The target is an MmcQ/YjbR family DNA-binding protein from Vagococcus.

Target sequence: MQVLINYGQSLPYAKVYHREDWDVYYFDIFGKMFGLLSPLASQDTTLSLKNTPEQNEEWRELYPDDIIPGFHLNKKHWNTIAIANETITEELLCQLIKISYSLVCQNLKKEQKQLIAKVTEDE

Starting minibinder sequence: HPSRAEKRELRRQIRRMIRELRRFLRELERNGEAEDPEAMERLVRRAMQTLSRLLGEPILGYNAEGMDADQLKDFIEGLEQELQ

Structure prediction before any mutation:
Amino acid sequence: MQVLINYGQSLPYAKVYHREDWDVYYFDIFGKMFGLLSPLASQDTTLSLKNTPEQNEEWRELYPDDIIPGFHLNKKHWNTIAIANETITEELLCQLIKISYSLVCQNLKKEQKQLIAKVTEDE
Amino acid sequence: HPSRAEKRELRRQIRRMIRELRRFLRELERNGEAEDPEAMERLVRRAMQTLSRLLGEPILGYNAEGMDADQLKDFIEGLEQELQ
Repeated sequence: MQVLINYGQSLPYAKVYHREDWDVYYFDIFGKMFGLLSPLASQDTTLSLKNTPEQNEEWRELYPDDIIPGFHLNKKHWNTIAIANETITEELLCQLIKISYSLVCQNLKKEQKQLIAKVTEDE
Repeated sequence: HPSRAEKRELRRQIRRMIRELRRFLRELERNGEAEDPEAMERLVRRAMQTLSRLLGEPILGYNAEGMDADQLKDFIEGLEQELQ
């Protein structure tokens, strides 16, 4: 779990923080959610992430016991992933976090996209 | 937990809120901002609370303050899916 939080925090301009009102870890890029980790430290801990509708469907076909359409989210664009059983590796989860971040960034304001591009280019 | 009759009423309320939210969405798409952003925020919060009562679970993941058009559209589509 801490590996996922640390990875999300490492992305350019991303912030991952505990929301006390919801008791979740919220993955934030310029005020937009790209991940939701809840409930914490339980057998029911899930990670909700954005992907394309096609990719979301493909992942659910590959992991039908662990990946469902986004729980109480827009099910076209979000999947909810069971993480406590460790069937889906942290490496794969980090790849999916990166994809979610990238898709949410596509809807950022032009200035915000330029800030991210500048950091990525200078690396 | 809501009765069958209560669920029907909550679903009707959500359908009415979706119509009002789509009016805010048109403002955001046309103008980049809502004329009354506090009214929009209150409606989003009320829709989340109403859906929570219908489903018997808290609704998480939507920050009601300051939604842009993409976020509001995503929220509305999620509401519509829960009514199916």

All structures and binding effects here are computed, and only experiments could confirm them.

Problem: With the starting design as the baseline, what does Gly78→Tyr do in the binder's third helix?

Solution: The mutant is predicted to bind far more tightly and becomes the baseline. Glycine only grazes the target's Asn74, whereas tyrosine lies against His72, Leu73 and Asn74. The ring probably fills empty space beside this target loop, outweighing lost contacts from binder Leu55, Glu57 and Asp74.

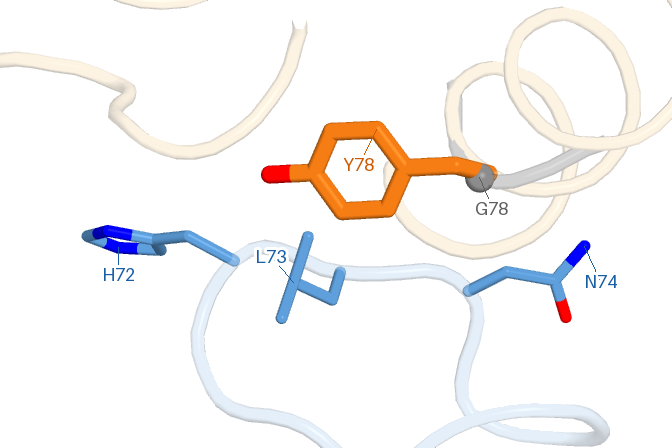
Gly78→Tyr beside target His72, Leu73 and Asn74, with the old side chain gray, the new one orange and target residues blue. Dashes in these pictures mark polar contacts in a single prediction; some don't hold up in repeat predictions, and the text doesn't count them.

Problem: How does the binder respond to loop substitution Asp68→Pro with Asp70→Glu and Glu77→Asp in helix 3?

Solution: A much weaker binder is expected, so the baseline stays. The original residues form salt bridges with target Lys32, Lys50 and Lys76, respectively. Proline removes a charge and the other swaps alter reach, but the mutant has no reliable placement to reveal which matters.

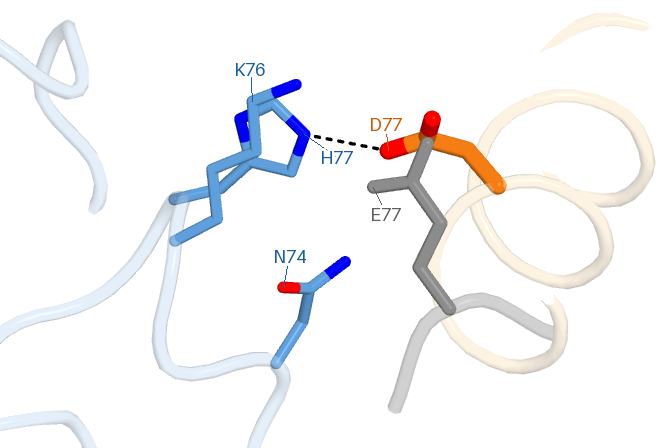
Glu77→Asp near target Asn74, Lys76 and His77.

Problem: What about Glu57→Lys in the binder's loop, plus Asp70→Asn and Asp74→Glu in helix 3?

Solution: Predicted binding is far weaker. In the baseline, these residues hydrogen-bond to target His72, Asn107 and Trp78, respectively. Neutralizing Asp70 would also forfeit its salt bridge to target Lys50, though the modelled complex is too uncertain to confirm any cause.

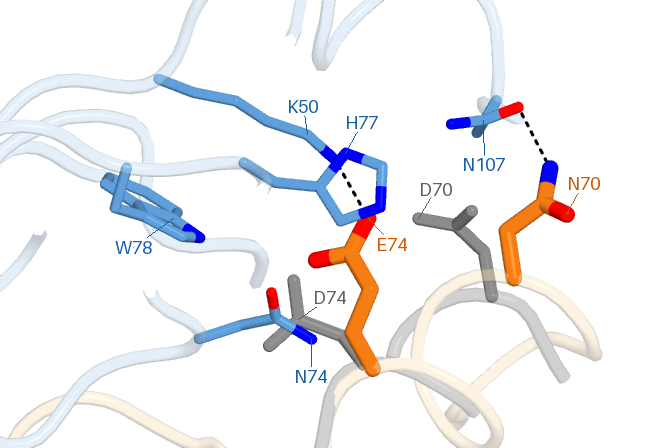
Asp74→Glu and Asp70→Asn with target Lys50, Asn74, His77, Trp78 and Asn107.

Problem: What happens with Gln81→Asn, near the end of the binder's third helix?

Solution: This mutant is predicted to bind much more weakly. Glutamine rests against target Asn74 and Lys75, hydrogen-bonding to the former and to the latter's backbone. Asparagine holds no lasting contact. Its amide is the same but sits one carbon closer to the helix, suggesting that reach is critical.

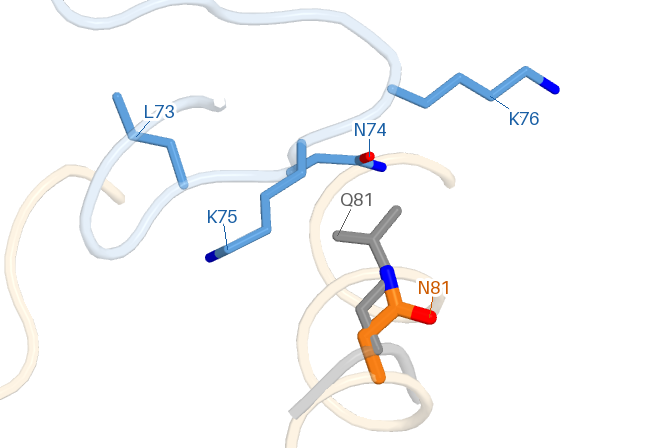
Gln81→Asn near target Leu73, Asn74, Lys75 and Lys76.

Problem: Does Leu55→Gln in the binder's second helix make a difference?

Solution: It is expected to give a weaker binder. Leucine only brushes target His72, and glutamine makes no persistent contact. Binder Ile59 also leaves His72, so the hydrophobic leucine may help position the neighboring loop.

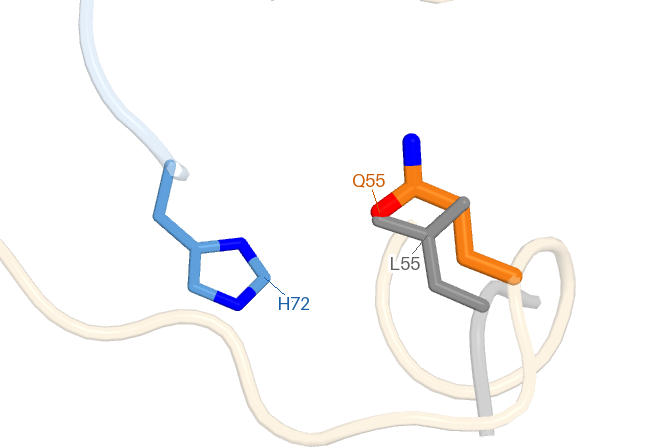
Leu55→Gln near target His72.

Problem: How does loop substitution Glu57→Arg fare with Gln71→Asn and Glu82→Asp in helix 3?

Solution: The combination is predicted to bind far more weakly. Arg57 keeps the hydrogen bond to target His72, and Asn71 the one to Lys32. However, the shorter Asp82 loses the salt bridge to target Lys75, while binder Pro58 and Ile59 let go of His72. Any of these losses could contribute.

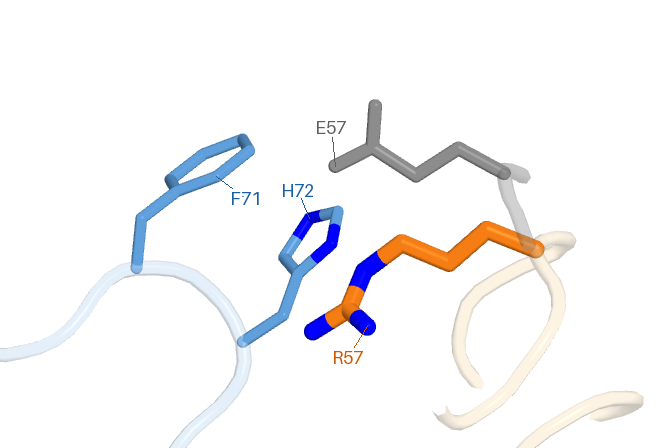
Glu57→Arg beside target Phe71 and His72.

Problem: What follows from Gly61→Ala and Tyr62→Trp in the binder's loop, together with Asp74→Glu?

Solution: The expected result is a much weaker binder. Ala61 and Trp62 both touch target Leu73, but position 62's hydrogen bond moves from the target backbone at Asn74 to His72. Glu74 trades its bond to target Trp78 for a salt bridge with Lys50, and binder Glu77 loses its bridge to Lys76. The larger side chains may collectively disturb the fit.

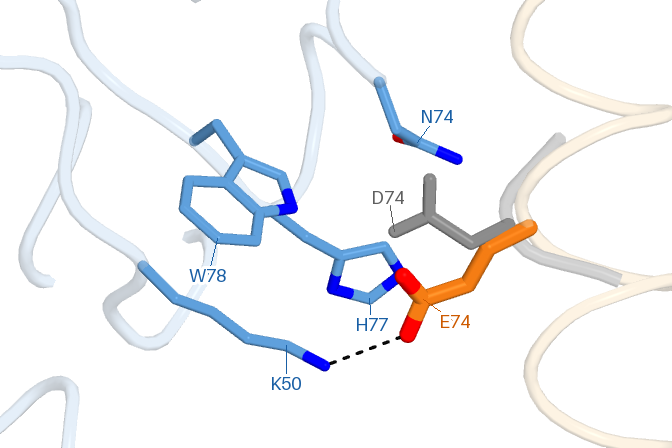
Asp74→Glu with target Lys50, Asn74, His77 and Trp78.

Problem: What do Gln71→Leu, Tyr78→His and Glu82→Ala do to the binder's third helix?

Solution: Binding is predicted to be far weaker. Leucine and alanine cannot supply the polar links to target Lys32 and Lys75. The smaller ring at 78 still meets target Leu73 and Asn74 but misses His72. Binder Tyr62 also disengages, and new loop contacts with His72 apparently fail to compensate.

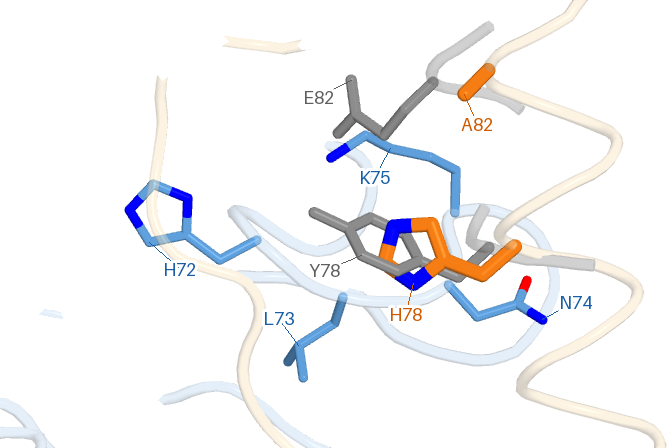
Tyr78→His and Glu82→Ala near target His72, Leu73, Asn74 and Lys75.

Problem: Where do the binder substitutions Tyr62→His, Glu77→Gln and Gln81→Asn lead?

Solution: They give a mutant expected to be a far weaker binder. His62 stays against target Leu73. Neutral Gln77 keeps the hydrogen bond to target Asn74 but loses the salt bridge to Lys76. Asn81 again falls out of contact, and its effect when tried alone suggests it could account for much of the decline.

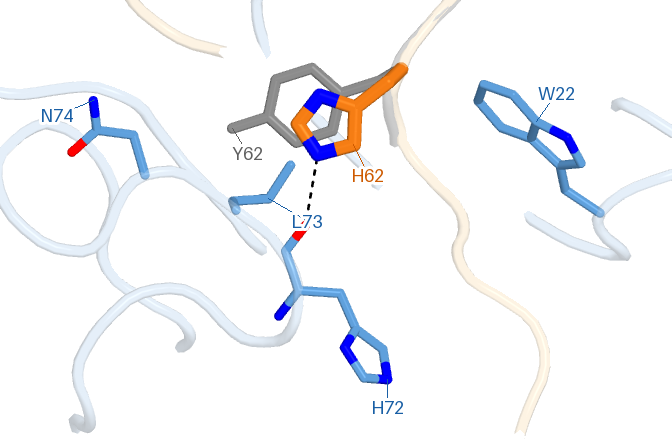
Tyr62→His with target Trp22, His72, Leu73 and Asn74.

Problem: What is the effect of Glu77→Val in the binder's third helix?

Solution: The mutant is predicted to bind more weakly. Valine touches target Asn74 but cannot replace glutamate's hydrogen bond there or its salt bridge with Lys76. Binder Asp74 also loses its bond to target Trp78. Polar partners seem to suit this spot, and valine is generally a poor helix former.

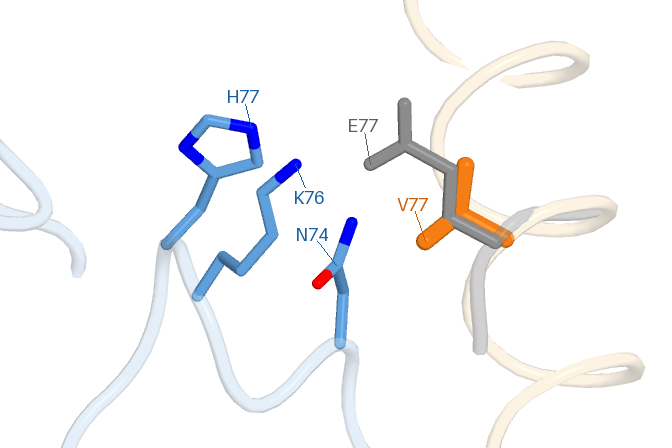
Glu77→Val near target Asn74, Lys76 and His77.

Problem: How does Ile59→Ala in the binder's loop work with Gln71→Phe and Gln81→Ala?

Solution: A much weaker binder is expected. Ala59 leaves target His72 and bonds to Trp22 through its backbone. Phe71 merely skims target Lys32, without glutamine's hydrogen bond, and Ala81 no longer holds Asn74 or Lys75. The loop gains bonds to target Tyr17, Arg19 and Asp28 while Tyr62 detaches, suggesting a shifted, poorer fit.

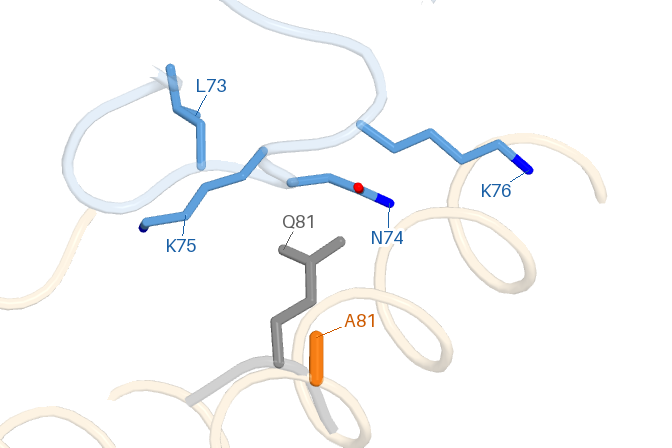
Gln81→Ala near target Leu73, Asn74, Lys75 and Lys76.

Problem: What does the binder's Tyr62→His do on its own?

Solution: Predicted binding is about unchanged, and the baseline keeps tyrosine. Histidine preserves the contact with target Leu73 and hydrogen-bonds to the backbone of His72 instead of Asn74, although binder Asp74 loses its bond to Trp78. Either polar ring seems adequate, which points to the other substitutions in the earlier His62 combination.

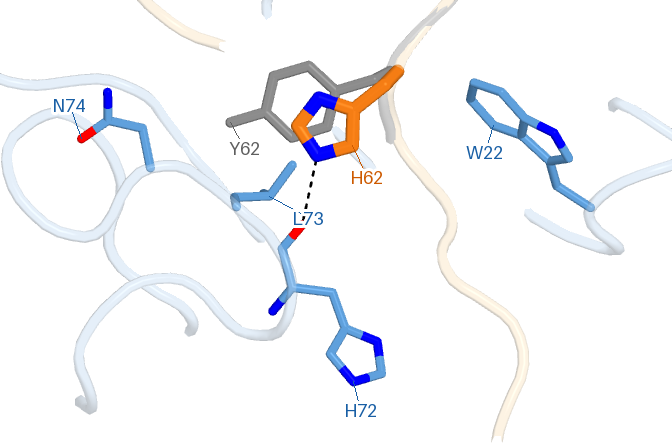
Tyr62→His beside target Trp22, His72, Leu73 and Asn74.

Problem: What comes of Gly61→Met in the binder's loop?

Solution: It is predicted to bind more weakly. Glycine sits lightly against target Trp22, Met33, Leu36 and Leu73. Methionine presses on Leu36, His72 and Leu73, but binder Pro58 loses its backbone hydrogen bond to His72. The loop may need glycine's small size or flexibility more than added hydrophobic contact.

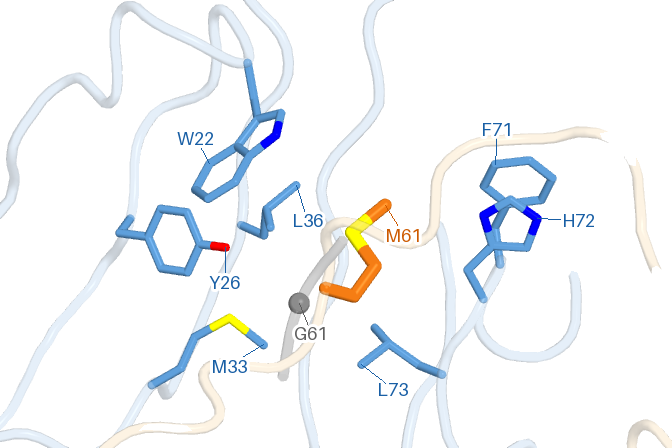
Gly61→Met among target Trp22, Tyr26, Met33, Leu36, Phe71, His72 and Leu73.

Problem: How does the binder take Ile59→Thr, Tyr78→Gln and Gln81→Asp?

Solution: The mutant is expected to be a far weaker binder, and it cannot be placed dependably on the target. All the replaced residues touch the target stretch from His72 to Lys75. Losing hydrophobic bulk at 59, the ring at 78 and length at 81 plausibly loosens that hold.

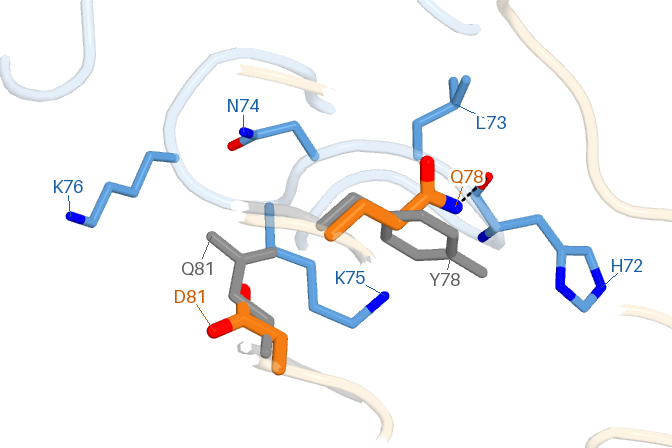
Gln81→Asp and Tyr78→Gln with target residues His72 through Lys76.

Problem: What results from Met48→Ile in the binder's second helix, with Ile59→Leu and Leu60→Pro in its loop?

Solution: This mutant is predicted to bind more tightly and becomes the baseline. Position 48 has no lasting target contact either way, and Leu59 preserves the contact with target His72. Pro60 keeps target Trp22 and adds Leu36, while binder Pro58 also settles against Trp22, though Glu57 loses its hydrogen bond to His72. Proline may stiffen the loop against this hydrophobic patch, but no substitution here is tested separately.

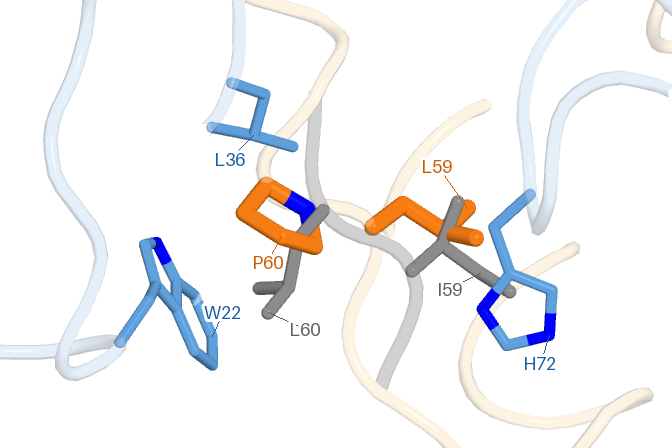
Leu60→Pro and Ile59→Leu beside target Trp22, Leu36 and His72.

Problem: Against this baseline, what do the binder's Asp68→Gln, Gln71→Trp and Tyr78→Ala do?

Solution: Much weaker binding is predicted, with no trustworthy pose, so the baseline stands. Asp68 and Gln71 normally hold target Lys32 by a salt bridge and a hydrogen bond, while Tyr78 covers His72, Leu73 and Asn74. Disturbing both sites together probably removes too much support.

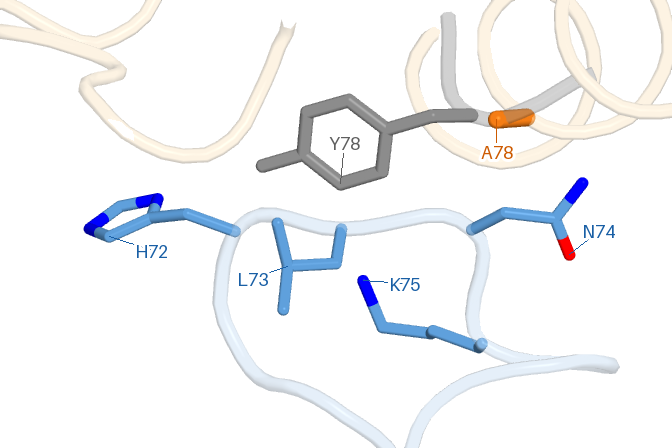
Tyr78→Ala near target His72, Leu73, Asn74 and Lys75.

The best design carries Met48→Ile, Ile59→Leu, Leu60→Pro and Gly78→Tyr. It has a confidently modelled interface and is predicted to bind far more tightly than the starting design.

Final sequence: HPSRAEKRELRRQIRRMIRELRRFLRELERNGEAEDPEAMERLVRRAIQTLSRLLGEPLPGYNAEGMDADQLKDFIEYLEQELQ

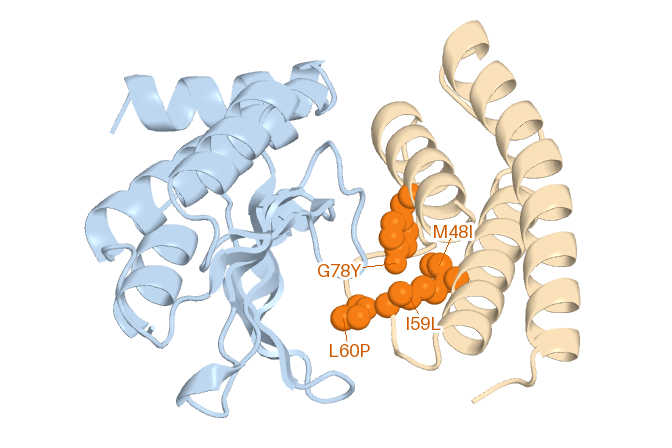
The final complex, with the target pale blue, the binder pale orange and side chains that differ from the start as orange spheres.

The predictions favor a binder that grips the target loop from His72 to Lys76. Single substitutions support a tyrosine ring at binder position 78, glutamine's long amide at 81 and glutamate at 77. In the binder's loop, the models favor hydrophobic Leu59 against target His72, Pro60 against Trp22 and Leu36, glycine at 61, and tyrosine or histidine at 62 against Leu73, with Leu55 retained nearby.

Binder Asp68 and Gln71 pair with target Lys32, Asp70 with Lys50 and Asn107, and Asp74 with Asn74 and Trp78. These acidic and polar side chains appear worth keeping, although they are changed only in combinations. The predictions argue against shortening 81, adding bulk at 61, making 55 polar or trading the charge at 77 for a hydrophobic side chain.